Target, the 3-deoxy-D-manno-octulosonate 8-phosphate phosphatase KdsC from Bacteroidota: MSKLSHIKLLVLDVDGTMTDGGIYIMEDGRQFKKFHARDGLGIKEAIKAGVEVGIISHSLATEMVNSRANMLGMKHFYVGQRPKLEVLNEWMKALDISYSEVCFIGDDLNDLEVMQKVGFSACPADAASGIKKIAKVVLDRKGGDAAVREFIDRFILSGD

Starting design, an 82-residue minibinder: GIEELERELVELAERIAYYAEALSYALAGFIKALKSKPGGEESEFLKEYYIEKYIRRIKEVLLTMKYALRKFARVAEAYERQ

The binder met a site made largely of loops, using two helices. On helix 1, E11 and R15 faced the target loop carrying D28 and R30, while Y18 lay among target L60, T62, G80 and Q81. Binder E21, A22 and Y25 also gathered around target Q81. On helix 2, R57, E60, L63, T64 and Y67 covered a patch that included target I23, I25, Q31 and L60, and binder Y49 reached target D108 and L109.

All structures and effects on binding described here were computational predictions, not measurements. Each step made one or more swaps in the baseline, meaning the best binder up to that point, and was judged against it.

The first step, A22L, was expected to hurt binding. The alanine on helix 1 had rested against target Q81, and with leucine in its place the binder could not be positioned reliably. A branched side chain may have needed more room than this spot offered. The starting design remained the baseline.

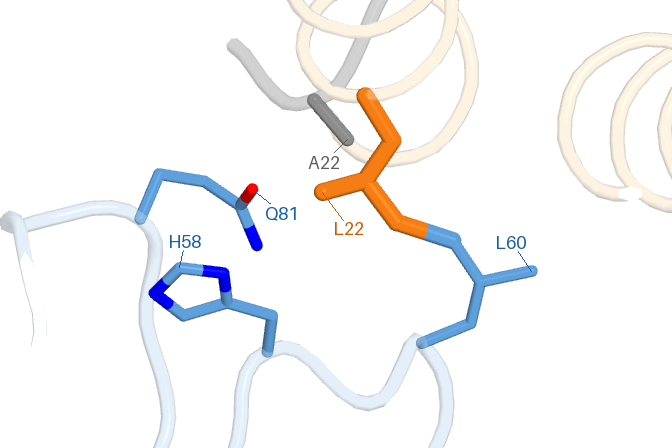
The A22L swap, with the old side chain in gray, the new one in orange and target H58, L60 and Q81 in blue. Throughout, dashed lines are the polar contacts of just the one model drawn; some don't hold up in repeat predictions, and the text doesn't count them.

R15N+T64A was also expected to hurt, and was dropped. Binder R15 on helix 1 had hydrogen-bonded to the backbone of target D28 and lain along target R30, while T64 on helix 2 had hydrogen-bonded to target Q31 and touched target L60. The variant gave no dependable model of the complex. Asparagine lacks the reach of arginine and alanine lacks the hydroxyl of threonine, so either swap could have been responsible.

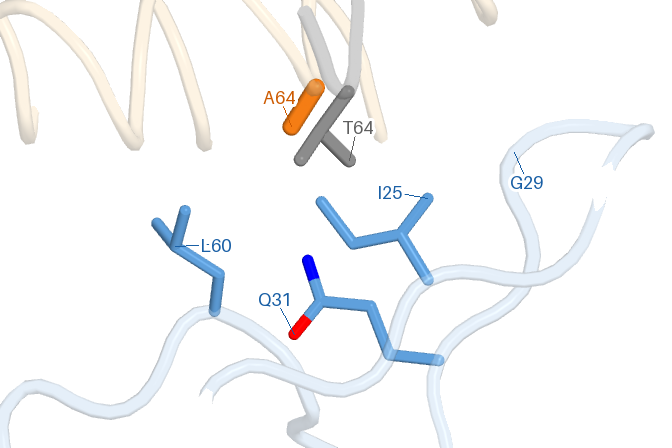
The T64A swap beside target I25, G29, Q31 and L60.

For Y19W, the prediction was weaker binding, so tyrosine stayed. This helix 1 residue had leaned on target L60, but the placement of the tryptophan variant was too uncertain to assign contacts. Although both rings can pack against leucine, the larger indole may have fitted poorly among the surrounding loops.

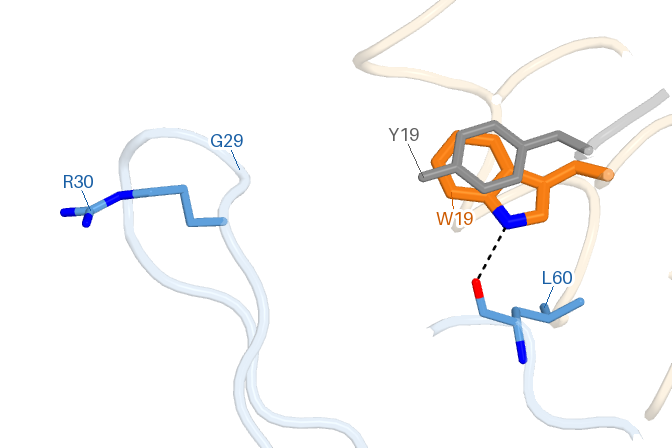
Binder Y19W shown with target G29, R30 and L60.

E11Q was expected to make little difference. Exchanging the carboxylate for a neutral amide removed the salt bridge from helix 1 to target R30 and left the glutamine without a consistent partner. The hydrogen bond from binder R15 to the target D28 backbone also disappeared, as did the contact of binder T64 with target L60. These interactions therefore seemed dispensable in this setting, but the swap offered no advantage and was not kept.

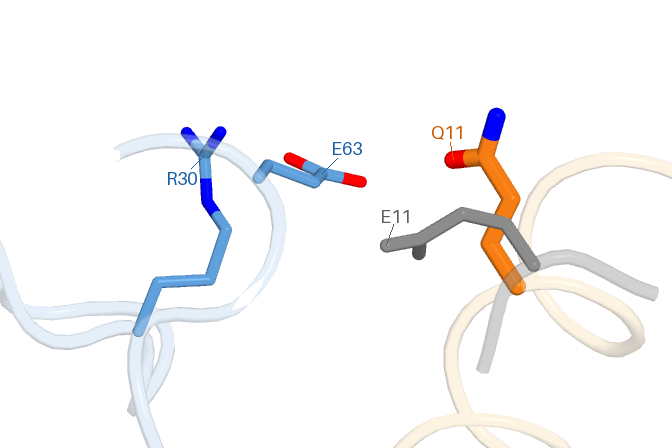
The E11Q swap near target R30 and E63.

The next step, L46R, was likewise predicted to be neutral and left the baseline unchanged. Leucine at this helix 2 position had only grazed target L109, and arginine only grazed target L112. Elsewhere, binder K53 came to rest on target L109. Position 46 appeared peripheral enough to accommodate a flexible, charged side chain.

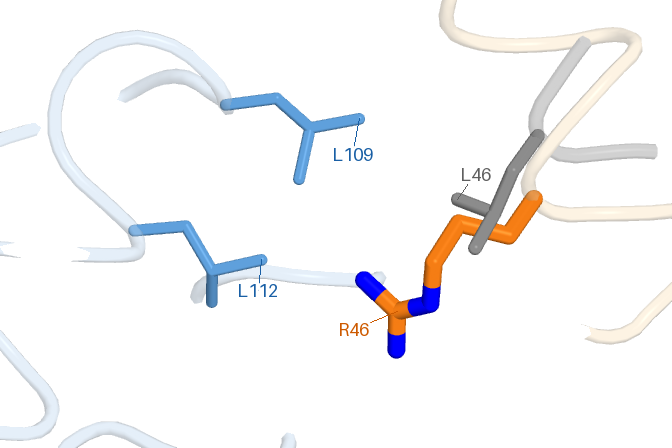
Binder L46R alongside target L109 and L112.

A22Q was expected to hurt and was set aside. Where alanine had sat against target Q81, glutamine left the binder with no trustworthy placement. An amide could in principle pair with that target glutamine, but both a polar and a nonpolar replacement had now fared worse, which pointed to size as the likely constraint.

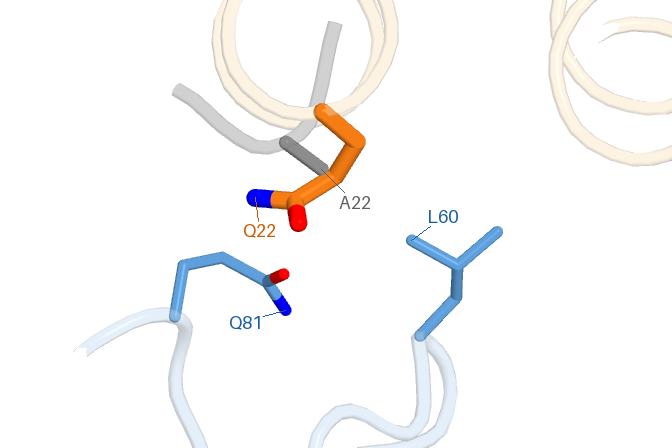
The A22Q swap with target L60 and Q81.

Y49E was expected to help, and it became the baseline. The tyrosine on helix 2 had hydrogen-bonded to target D108 and touched target L109. Glutamate instead formed hydrogen bonds with the backbone of target S129 and G130 and with the S129 side chain, while binder K53 gained contact with target L109. Target S129 and G130 lay at the start of a helix, where exposed backbone amides commonly welcome a carboxylate. Such helix capping was a plausible source of the gain.

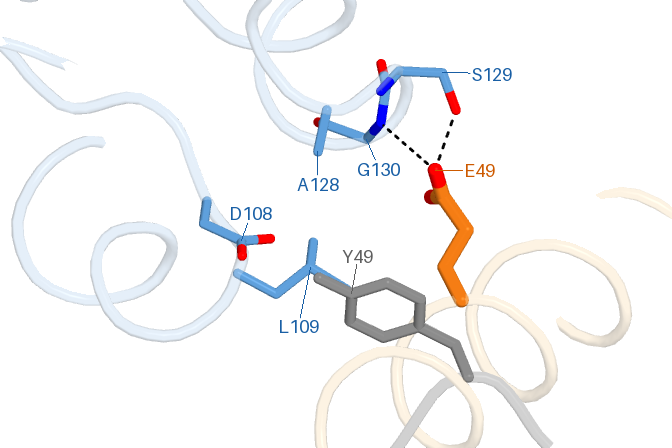
Binder Y49E among target D108, L109, A128, S129 and G130.

On this background, K53T was expected neither to help nor to hurt. The lysine on helix 2 had stretched across target D108, L109 and N110, whereas the shorter threonine merely brushed D108 and L109. New contacts of binder E49 with target L109 and of binder K71 with target D28 may have offset the loss, or the lysine may have contributed little. The baseline kept K53.

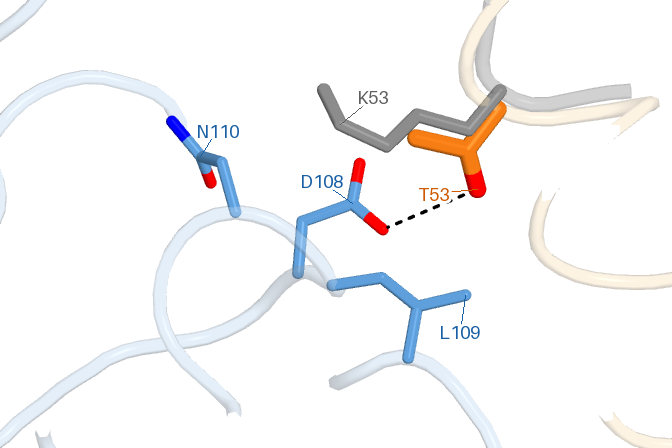
The K53T swap facing target D108, L109 and N110.

The paired swaps Y25W+F45E were expected to help, and both were carried forward. On helix 1, tryptophan kept the tyrosine's contact with target Q81 and extended to target P83, whose ring is a natural partner for an aromatic face. On helix 2, position 45 gave up packing against target S129 and formed a salt bridge with target K133. Binder E49 also settled against target L109. Both swaps made chemical sense, but their shares of the gain could not be separated.

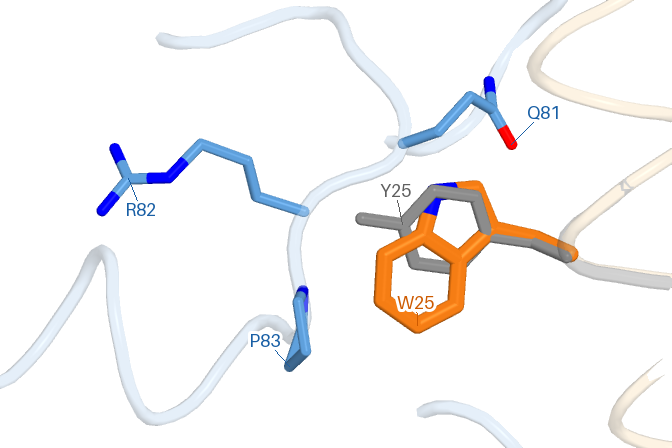
Binder Y25W next to target Q81, R82 and P83.

L63Y+A68Y was expected to hurt severely and was discarded. On helix 2, L63 had packed against target I25, and A68 had been in marginal contact with target D28 and G29. With tyrosine at both positions, no reliable arrangement of the complex emerged. Crowding against the target loop or within the binder was a possible cause, though it could not be pinned on either swap.

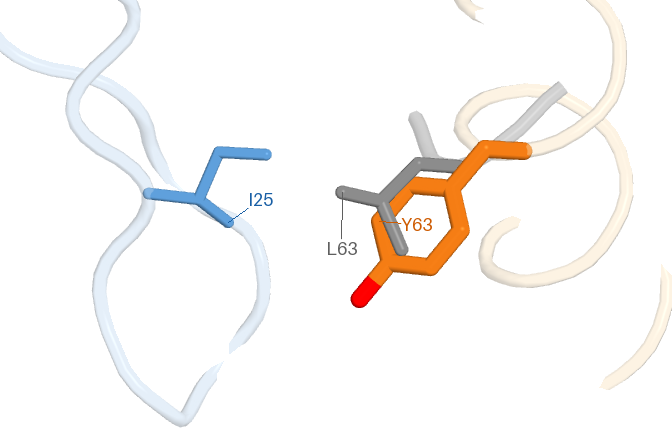
The L63Y swap beside target I25.

A large loss of binding was also predicted for Y50I+V61S, and the baseline stood. These helix 2 residues had each covered a target leucine, Y50 lying on L109 and V61 on L60. The variant could not be placed with any certainty. Isoleucine removed a broad aromatic surface and serine put a small polar group at a hydrophobic contact, so poorer packing at either position could have explained the result.

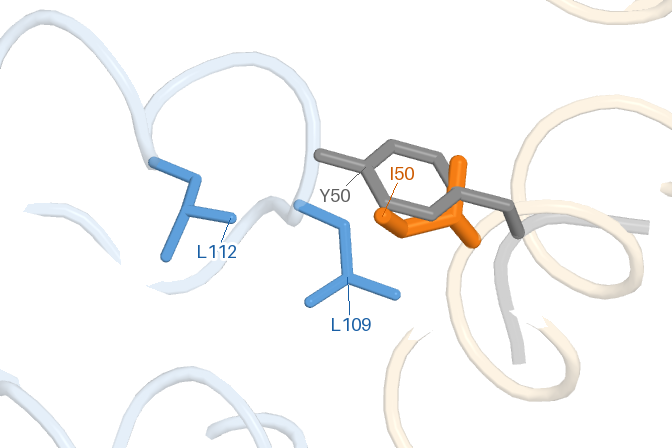
Binder Y50I shown with target L109 and L112.

L46F was expected to hurt, and leucine was retained. The leucine had made only glancing contact with target L109 and G130, whereas phenylalanine pressed against target G130 and K133, and binder E49 gained a hydrogen bond to the target S129 side chain. These added contacts did not explain the loss. Since arginine had been tolerated here on an earlier baseline, the rigidity of the ring may have mattered more than its size.

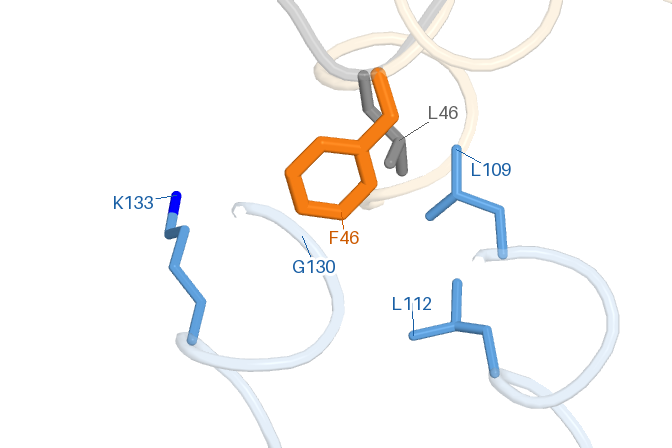
The L46F swap amid target L109, L112, G130 and K133.

R15K+E60R was expected to hurt badly and was not adopted. Lysine at binder position 15 held none of the arginine's contacts with target D28 and R30. Arginine at binder position 60 still touched target I23, but lost the glutamate's hydrogen bond to target Q31 and its packing against target L60. Binder E11 also lost its salt bridge to target R30, although it was no longer near the like charge of target E63, and binder E49 gained a hydrogen bond to target S129. The hold on the target loop from I23 to Q31 seemed to have loosened, with neither swap isolated as the cause.

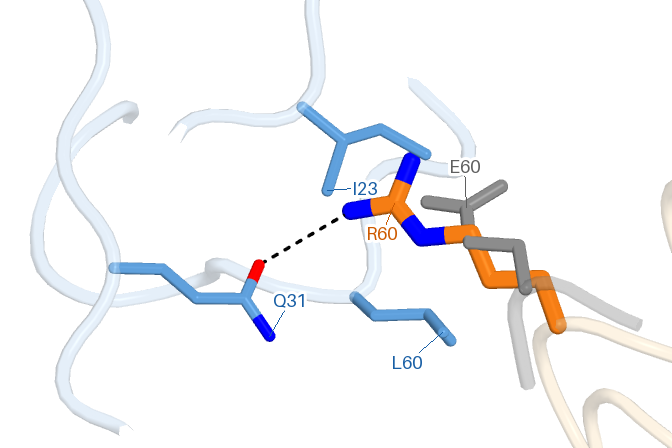
Binder E60R with target I23, Q31 and L60.

Reversing a charge with E49R was expected to hurt, so glutamate stayed. It had hydrogen-bonded to the backbone of target S129 and G130 and packed against target L109 and S129, while arginine scarcely reached L109. The neighboring salt bridge between binder E45 and target K133 was lost too. An arginine side chain cannot accept hydrogen bonds from backbone amides, so the result supported the idea that this helix end preferred an acid.

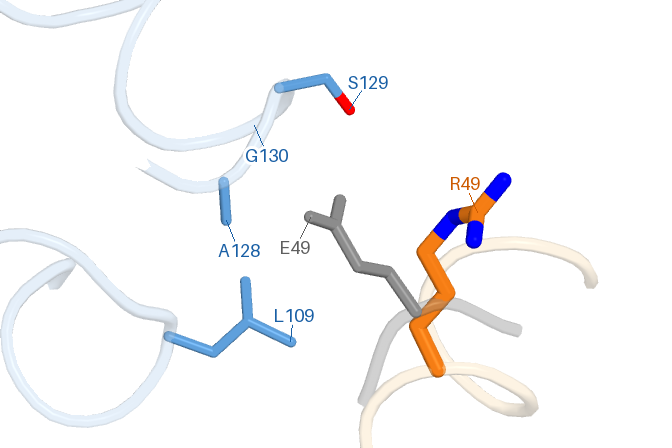
The E49R swap near target L109, A128, S129 and G130.

For E21I+L63A, binding was expected to suffer, and neither swap was kept. Isoleucine on helix 1 lay against target Q81 as glutamate had, but alanine on helix 2 no longer reached target I25. Binder E11 and R15 both lost their contacts with target R30. New hydrogen bonds, from binder E49 to target S129 and from binder Y67 to the target D28 backbone, apparently did not compensate. Lost hydrophobic packing at position 63 was a reasonable explanation, although an effect of E21I could not be excluded.

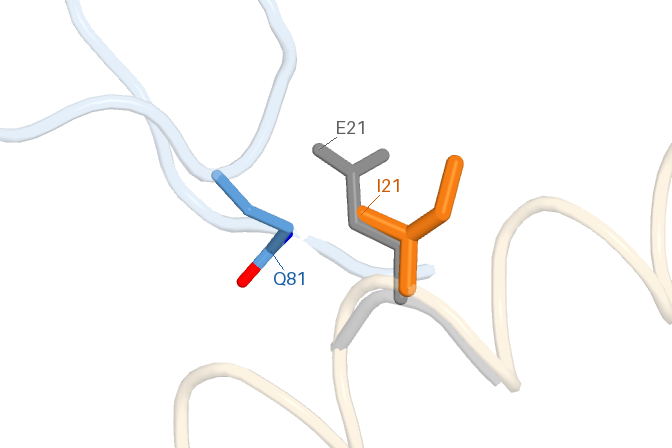
Binder E21I beside target Q81.

W25K was expected to hurt greatly, and the baseline kept its tryptophan. The indole had spanned target Q81 and P83, and without it the binder's position became unreliable. Because tyrosine had also supported a defined interface, this part of the target seemed to call for a flat aromatic surface that a slender, charged lysine could not supply.

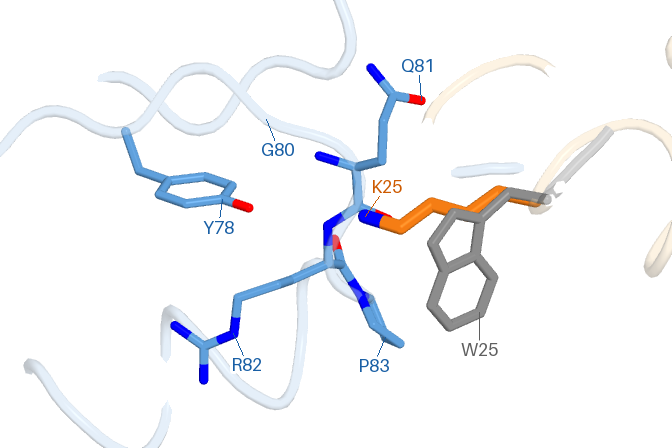
The W25K variant laid onto the earlier design's pose, with target Y78, G80, Q81, R82 and P83.

K53Y was expected to help and was taken into the baseline. Tyrosine preserved the lysine's packing across target D108, L109 and N110 and added a hydrogen bond to N110. Elsewhere, binder L46 closed onto target L112, while binder Y67 lost contact with target G29. As lysine and threonine had performed about equally, the benefit probably came from something neither offered, such as a rigid ring that covered this patch while presenting a hydroxyl at its far end.

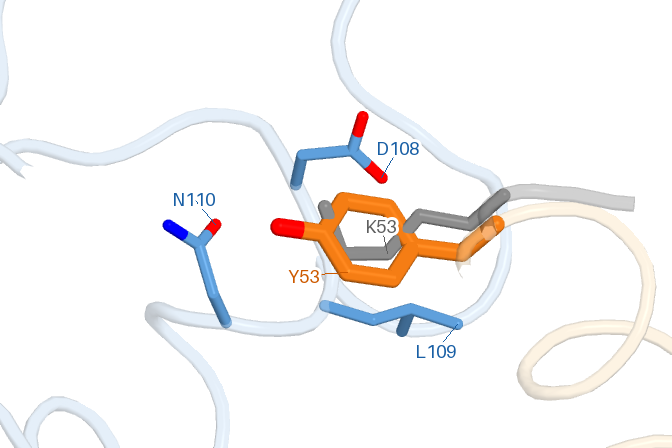
The K53Y swap against target D108, L109 and N110.

The best design overall carried Y25W+F45E+Y49E+K53Y. Its interface was modelled with confidence, and its predicted binding was far better than that of the starting design.

Final design: GIEELERELVELAERIAYYAEALSWALAGFIKALKSKPGGEESEELKEEYIEYYIRRIKEVLLTMKYALRKFARVAEAYERQ

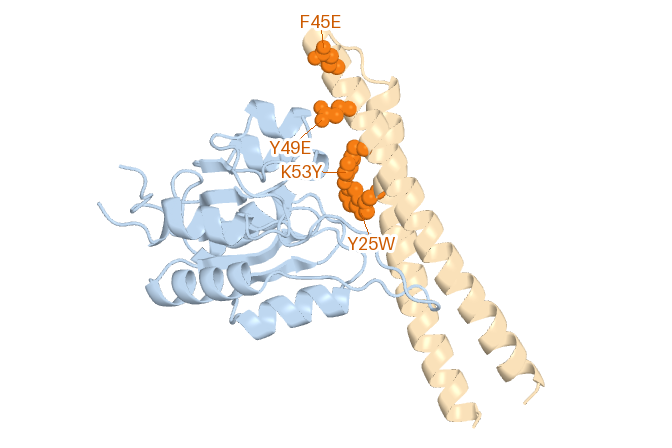
The whole final complex, with the target in pale blue, the binder in pale orange and the side chains that differ from the start as orange spheres.

Taken together, the predictions favored a binder that combined aromatic packing with well-placed acids. On helix 1, they favored a small alanine at position 22 against target Q81, an aromatic ring at 25 over target Q81 and P83, and tyrosine rather than tryptophan at 19. On helix 2, they favored glutamate at 49 for the backbone of target S129 and G130, and tyrosine at 53 across target D108 to N110. Glutamate at 45, opposite target K133, was supported only jointly with tryptophan at 25. Paired swaps argued for keeping binder Y50, V61 and L63 on the target's hydrophobic side chains, and binder R15, E60 and T64 for their hydrogen bonds to the target loop, without establishing the worth of each alone. Binder Y18 and R57 were well embedded in the interface but were never varied.

The changes to avoid, according to the predictions, were added bulk at binder position 22, phenylalanine at 46, and a positive side chain in place of the aromatic at 25 or the acid at 49. Glutamine at 11, arginine at 46 and threonine in place of lysine at 53 were tolerated, but brought no expected gain in binding.